The target was a cold-shock protein from Streptomyces, or possibly one domain of it, a member of a family known for binding single-stranded nucleic acids. Its site offered a nanobody a face of strands with exposed aromatic side chains, bordered by a short helix and polar loops.

Target sequence: MFNGTVQAFSSEKGYGYILPSAGGPEIIVHVSAILEGTCTELAAGQAVCFDVVQGQRGPQAERVQIR

Starting nanobody: QVQLQESGGGLVQPGGSLRLSCAASGFTFSSDSMYWVRQAPEKGLEWVSSISGPGRITHYKDSVKGRFTVSRDNAKNTLYLQMNSLKPEDAAQYYCAKNLWFAPDRDGYKLYVDYRGQGTQVTVSS

Computed backbone of the complex, before any changes:
Amino acid sequence: MFNGTVQAFSSEKGYGYILPSAGGPEIIVHVSAILEGTCTELAAGQAVCFDVVQGQRGPQAERVQIR
Amino acid sequence: QVQLQESGGGLVQPGGSLRLSCAASGFTFSSDSMYWVRQAPEKGLEWVSSISGPGRITHYKDSVKGRFTVSRDNAKNTLYLQMNSLKPEDAAQYYCAKNLWFAPDRDGYKLYVDYRGQGTQVTVSS
């Protein structure tokens, strides 16, 4: 589990990216990766915790929660 | 093994309605989030809507919000998209999809899906 800050989010495209608190490159997050019961949207500046899933096309955030 | 089959596309006039269906097999449908994505000629794949496994959480791209409704019937392993107030910019090949990914591209991020069907064509013309 990682901590980070939402850098940007597009409601039209349904994705944004998170800057991990520990450093490193931004991690993409799709709106469907938000855990039920926290919120239905992300916005720049929100502190979040999340998992990273590694696929053939690169890392992506999952199980994202507002902190 | 995962199989997805879309249907319900067609030709409608602006302001018209269509209901898309997607029959799913080869996986535990009720456990997975499902997606509608679309592709217009000479354009990349774009996300339209998502729905959680139980069906309680839905999301829509802003330009379709209020016009499109995603739903699922887990007893029938079927995903639906009700499309109302259709506009010319909605014309595309529509796919139901499983496992959505974004990867870096020269000019931003490109959308990929691990599984989709053959698609169903939605055409909006006067």
């Amino acid at each position: 589990m990682f901590n980070g800050t939402v850098q940007a989010f597009s409601s039209e495209k349904g994705y944004g990216y998170i800057l991990p608190s520990a450093g490193g490159p931004e991690i993409i997050v799709h709106v469907s990766a938000i855990l039920e019961g926290t919120c239905t949207e992300l916005a720049a500046g929100q502190a979040v915790c999340f998992d990273v899933v590694q696929g053939q096309r690169g890392p992506q955030a999952e199980r994202v929660q507002i902190r | 093994q995962v199989q997805l089959q879309e249907s319900g596309g067609g030709l409608v006039q602006p302001g018209g309605s269509l209901r898309l269906s997607c029959a799913a097999s080869g996986f535990t449908f009720s456990s997975d989030s499902m997606y509608w994505v679309r592709q217009a000629p000479e354009k990349g794949l774009e996300w339209v809507s998502s729905i959680s496994g139980p069906g309680r959480i839905t999301h829509y791209k802003d330009s379709v919000k209020g016009r499109f409704t995603v739903s699922r019937d887990n007893a029938k392993n079927t995903l639906y998209l009700q499309m109302n107030s259709l506009k010319p910019e909605d014309a595309a090949q529509y796919y139901c999809a499983k496992n959505l990914w974004f990867a870096p591209d020269r000019d931003g991020y490109k959308l990929y899906v691990d599984y989709r069907g053959q698609g169903t064509q939605v055409t909006v013309s006067s």

All structures and outcomes here were computed, and none came from an assay. Numbering is sequential along each chain and follows no antibody scheme.

At the start, the binder's CDR3 covered target Tyr15, Ile28 and His30 and reached toward Gln60. CDR1 and CDR2 met the helix at target Val31 and Ser32, while the framework engaged the loop around target Glu12. Each round tested one swap in the binder against the reference, the best design so far.

The first swap, serine 50 to tyrosine in CDR2, was predicted to diminish binding. The serine had only grazed target Ser32, and the variant could not be placed reliably on the target, perhaps because the ring lacked room.

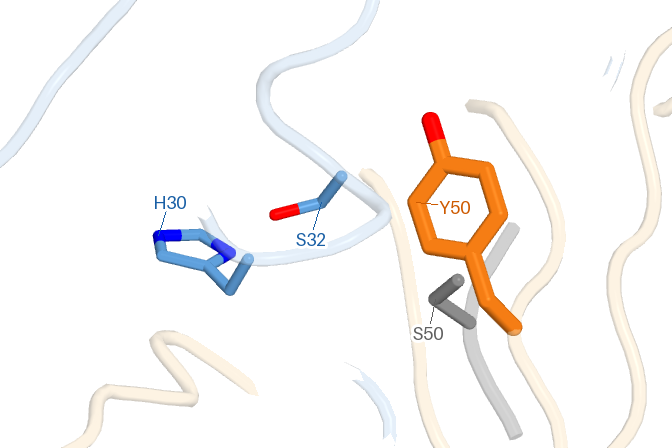
Serine 50 to tyrosine beside target His30 and Ser32, with the old side chain gray, the new one orange and target residues blue. The close-ups each come from a single predicted structure, whose polar contacts are dashed; the text follows the consensus of the predictions, so the two can differ.

Changing tyrosine 109 to isoleucine in CDR3 left predicted binding about the same. The tyrosine had rested against target Tyr15 and Ile28, whereas isoleucine reached only Tyr15. An aromatic ring seemed dispensable here, though the reference stood.

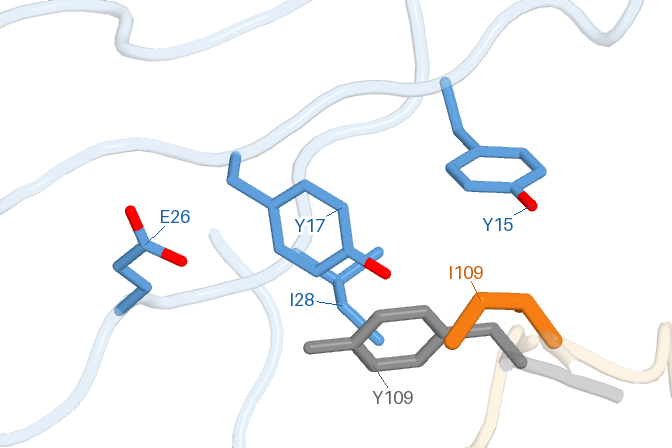
Tyrosine 109 to isoleucine, with target Tyr15 and Ile28.

Tyrosine 109 to proline gave a better predicted binder, which became the reference. Proline kept both target Tyr15 and Ile28, and a close approach of like charges between binder Asp62 and target Glu12 disappeared. Its ring may have steadied the loop while still supplying a nonpolar surface.

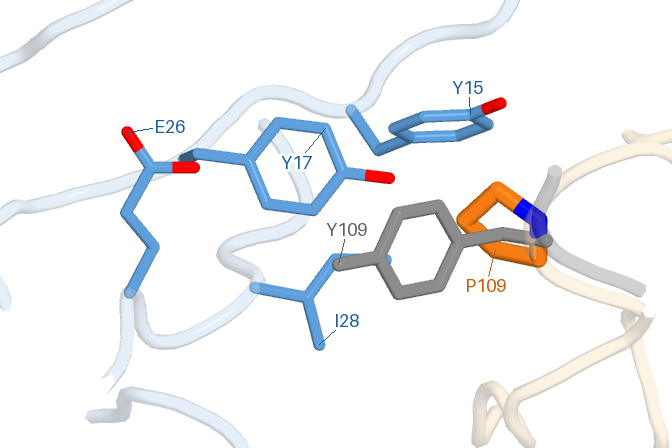
Tyrosine 109 to proline near target Tyr15 and Ile28.

With proline 104 to leucine, also in CDR3, the modelled interface deteriorated. A glancing contact with target Arg57 gave way to packing against Ile28, but binder Asp62 again lay near target Glu12. That repulsion, or a looser loop, may have outweighed the added packing.

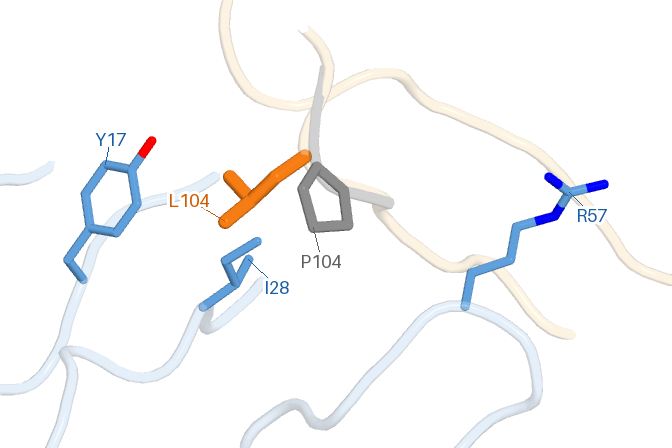
Proline 104 to leucine among target Tyr17, Ile28 and Arg57.

Leucine 100 to asparagine made a far poorer predicted binder. This CDR3 leucine had lain against target His30 while its backbone hydrogen-bonded to Gln60, and asparagine did neither. Since the two are similar in size, the nonpolar character of leucine probably mattered.

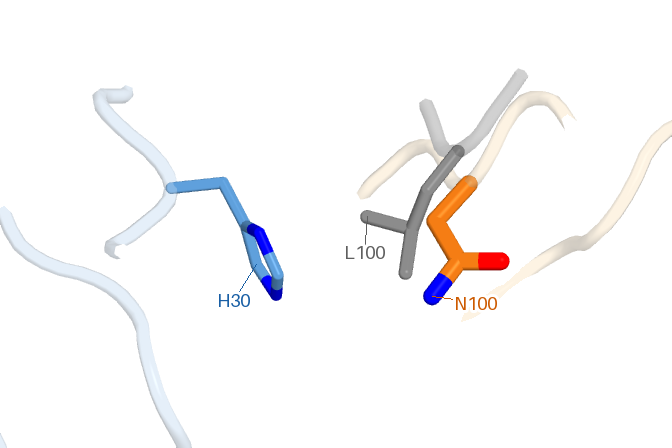
Leucine 100 to asparagine beside target His30.

In CDR2, isoleucine 57 to threonine was predicted to boost binding greatly and was carried forward. In the reference, isoleucine had merely brushed target Gly37, while threonine nestled against Glu36 and hydrogen-bonded to it. The swap preserved a branched shape and added a hydroxyl, a plausible match for an acidic neighbour.

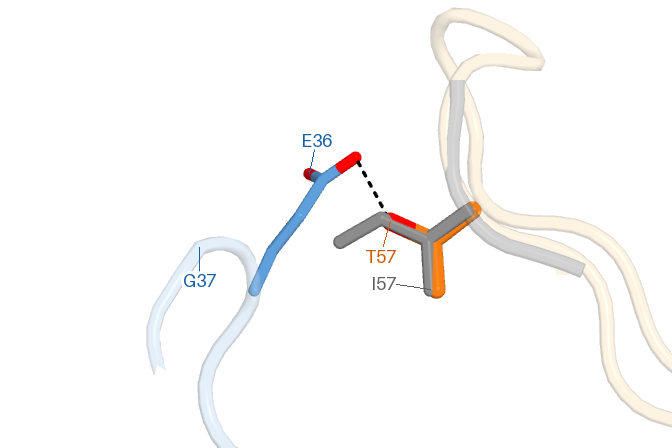
Isoleucine 57 to threonine, with target Glu36 and Gly37.

Phenylalanine 102 to asparagine in CDR3 was far inferior by the score. The ring had spanned target Tyr15, Ile28 and His30, of which asparagine retained only Tyr15. The backbone hydrogen bond to target Gln60 survived, pointing to lost packing as a likely cause.

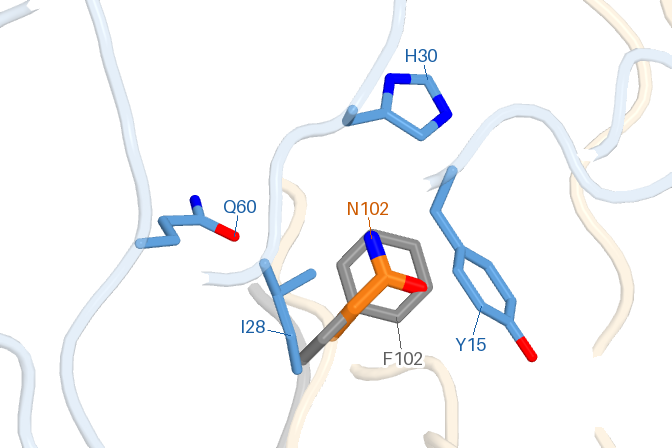
Phenylalanine 102 to asparagine amid target Tyr15, Ile28, His30 and Gln60.

The next round changed tyrosine 35 to threonine in CDR1, and the modelled interface deteriorated sharply. Tyrosine had pressed against target Ser32 and formed a hydrogen bond with it. Threonine also carries a hydroxyl but hardly met that residue, apparently lacking the reach.

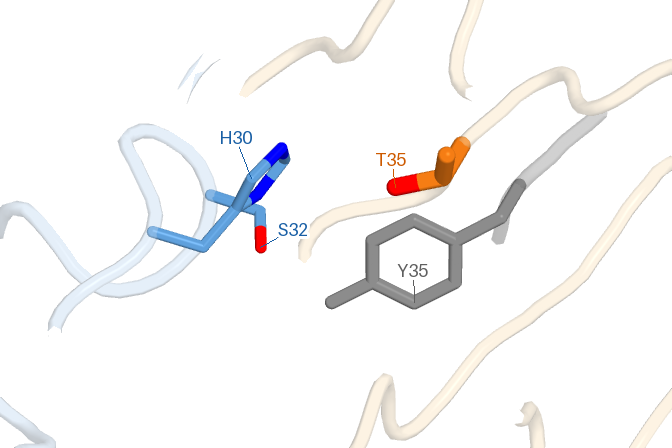
Tyrosine 35 to threonine near target His30 and Ser32.

Histidine 59 to phenylalanine in CDR2 yielded a poorer predicted binder. Histidine had touched target Val31 and hydrogen-bonded to the backbone of Thr40. Phenylalanine lay against Val31, Ser32 and Thr40 but could not make that bond, and binder Tyr35 lost its own bond to target Ser32. Broader packing seemingly did not repay the polar losses.

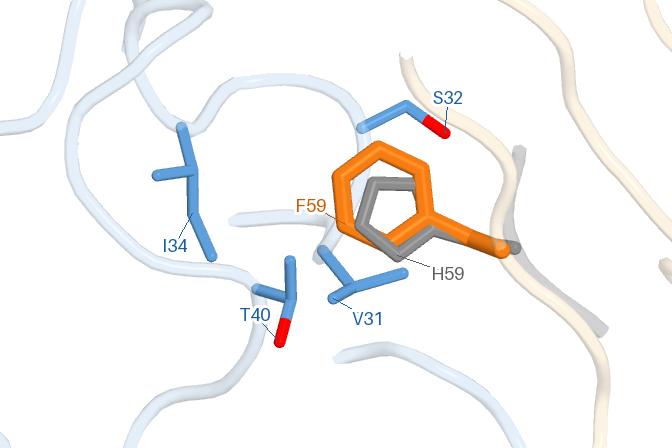
Histidine 59 to phenylalanine, with target Val31, Ser32 and Thr40.

Proline 109 to lysine was predicted to diminish binding severely. In this reference, proline contacted target Tyr15, Tyr17 and Ile28. Lysine kept the tyrosines but lost Ile28, and binder Trp101 came away from target Val53 and Gln54, suggesting that a flexible, charged residue unsettled CDR3 more widely.

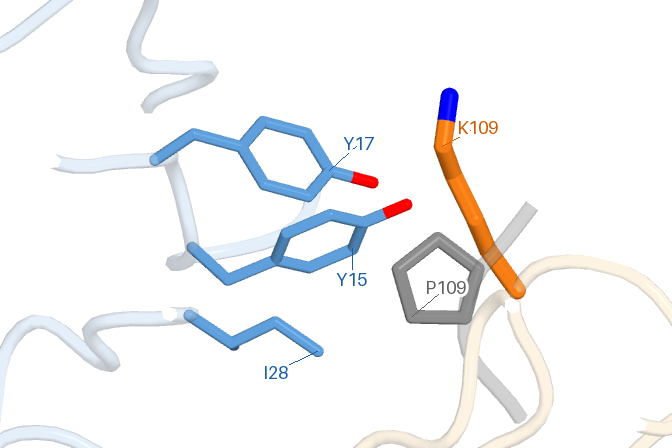
Proline 109 to lysine beside target Tyr15, Tyr17 and Ile28.

Proline 109 to glycine also produced a far poorer predicted binder. Without a side chain, the position only skimmed the two target tyrosines, and binder Ala103 lost contact with target Arg57. Both missing surface and greater backbone freedom could have contributed.

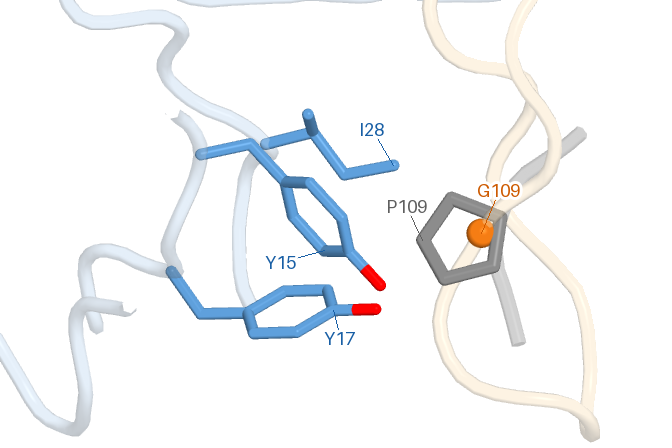
Proline 109 to glycine, with target Tyr15, Tyr17 and Ile28.

On changing tryptophan 101 to tyrosine in CDR3, the modelled interface deteriorated greatly. The broad indole had covered target Val53, Gln54, Gly55 and Gln60, whereas tyrosine made only faint contact with Arg57 and Gln60. Binder Leu100 and Tyr112 also lost hydrogen bonds to the target, as though the tryptophan had anchored the loop.

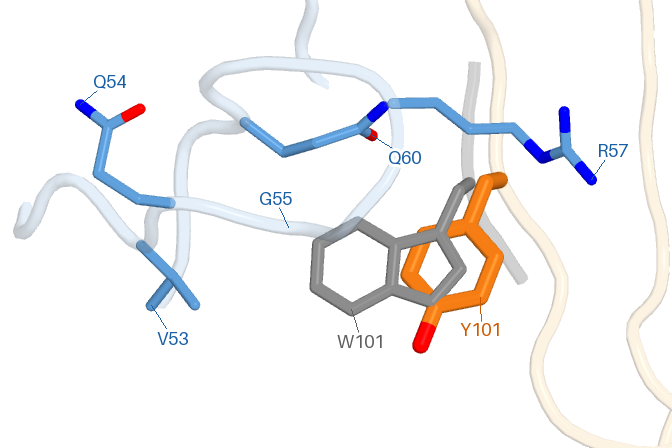
Tryptophan 101 to tyrosine among target Val53, Gln54, Gly55, Arg57 and Gln60.

Serine 33 to arginine in CDR1 was superior by the score and entered the reference. Serine had no consistent partner. Arginine lay along target Ser32, hydrogen-bonded to its backbone and formed a salt bridge with Glu62. Its length and positive charge appeared to recruit an acid beyond the reach of serine.

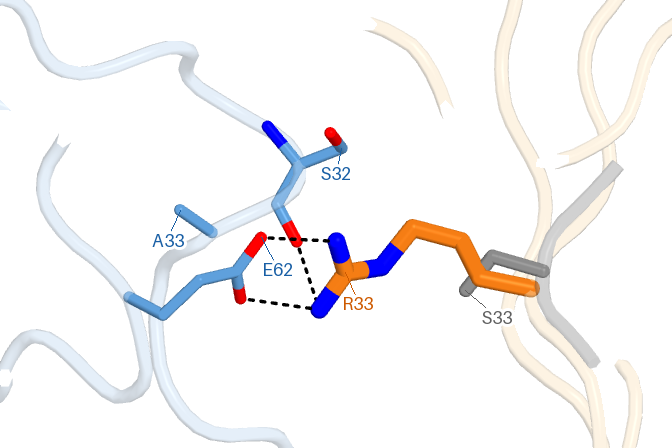
Serine 33 to arginine near target Ser32, Ala33 and Glu62.

Proline 54 to tyrosine in CDR2 made no clear difference to predicted binding and was not kept. Proline had scarcely reached target Glu36, and tyrosine found no lasting partner, consistent with a position at the rim.

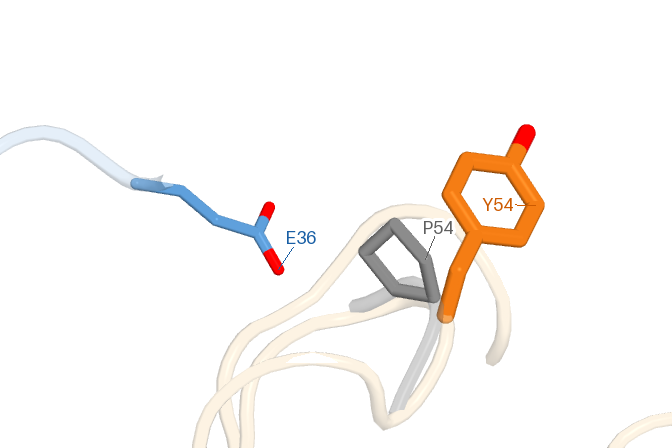
Proline 54 to tyrosine beside target Glu36.

Nearby, serine 52 to histidine came out about level by the score, leaving the reference unchanged. Serine had hydrogen-bonded to target Glu36, while histidine leaned on that residue and bonded to the backbone of target Ser32. One polar contact seemed to substitute for another.

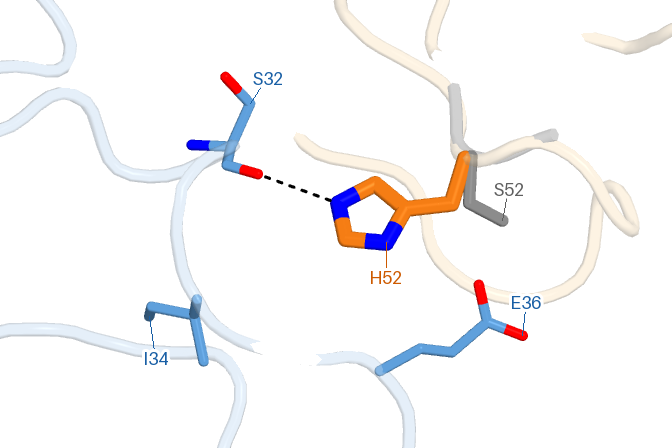
Serine 52 to histidine, with target Ser32, Ile34 and Glu36.

Tryptophan 101 to tyrosine, repeated with binder Arg33 present, again gave a far poorer predicted binder. Packing across target Val53, Gln54, Gly55 and Gln60 shrank to slight contact with the latter two, and the same hydrogen bonds from binder Leu100 and Tyr112 vanished. The added salt bridge evidently did not make the indole expendable.

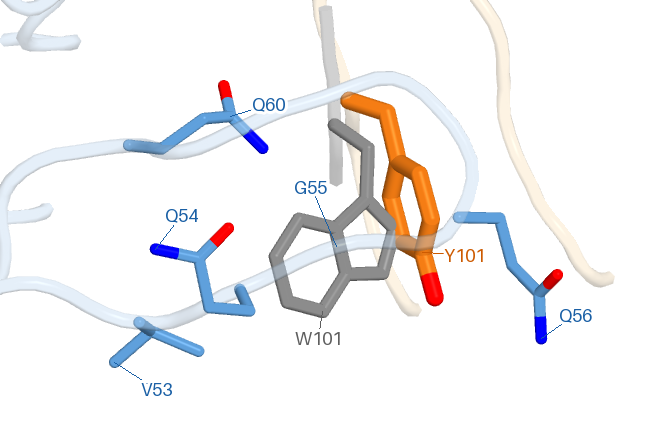
Tryptophan 101 to tyrosine near target Val53, Gln54, Gly55, Gln56 and Gln60.

Serine 50 to lysine was predicted to diminish binding steeply. Serine had sat at the edge of contact with target Ser32, and the variant had no dependable placement, so no new contacts could explain the result. Together with the tyrosine swap, this suggested little tolerance for bulk.

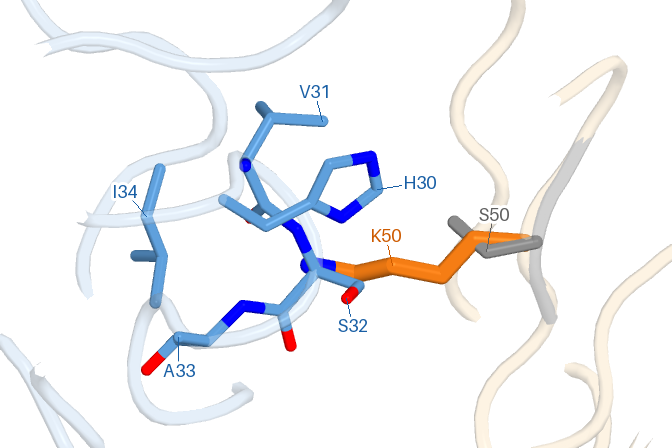
Serine 50 to lysine, laid onto the earlier design's pose, with target His30 through Ile34.

With proline 109 to valine, the design was inferior by the score. Valine held target Tyr15 but not Ile28, and binder Tyr112 lost its hydrogen bonds to the backbone of target Gln56 and Arg57. A compact nonpolar side chain apparently could not reproduce the loop shape set by proline.

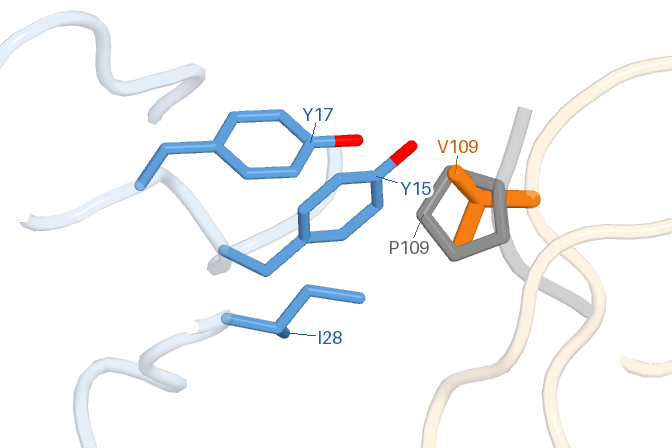
Proline 109 to valine beside target Tyr15, Tyr17 and Ile28.

The best design overall combined tyrosine 109 to proline, isoleucine 57 to threonine and serine 33 to arginine. It was a far better predicted binder than the start, with a confidently modelled interface.

Final nanobody: QVQLQESGGGLVQPGGSLRLSCAASGFTFSSDRMYWVRQAPEKGLEWVSSISGPGRTTHYKDSVKGRFTVSRDNAKNTLYLQMNSLKPEDAAQYYCAKNLWFAPDRDGPKLYVDYRGQGTQVTVSS

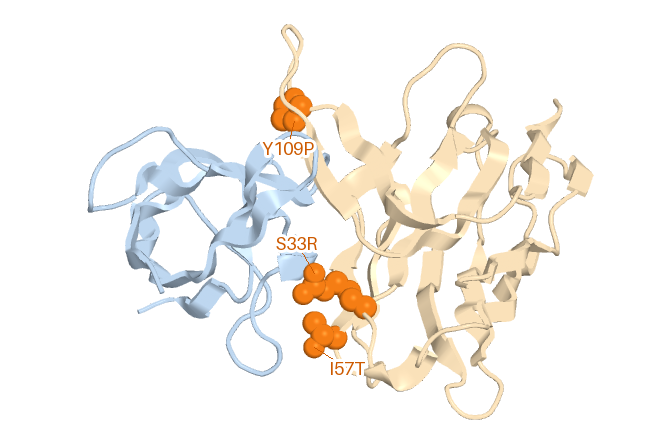
The whole final complex, with the target pale blue, the binder pale orange and side chains that differ from the start as orange spheres.

Against this target, the predictions favored a CDR3 with well-fitted nonpolar side chains: Leu100 on target His30, Phe102 across target Tyr15, Ile28 and His30, and the large ring of Trp101 over target Val53 to Gly55 and Gln60. At binder position 109, rigid proline was preferred. Around this core they favored polar groups of suitable reach, pairing binder Tyr35 with target Ser32, Arg33 with target Glu62, Thr57 with target Glu36 and His59 with the backbone of target Thr40. Framework Trp47 and Lys61 to Ser63 also contacted the target, but were never varied.

Binder positions 52 and 54 each tolerated a swap without gain. The predictions disfavored bulk at 50, smaller or more polar replacements at 100 to 102, a shorter side chain at 35, loss of the prolines at 104 and 109, and trading the hydrogen bond at 59 for extra packing.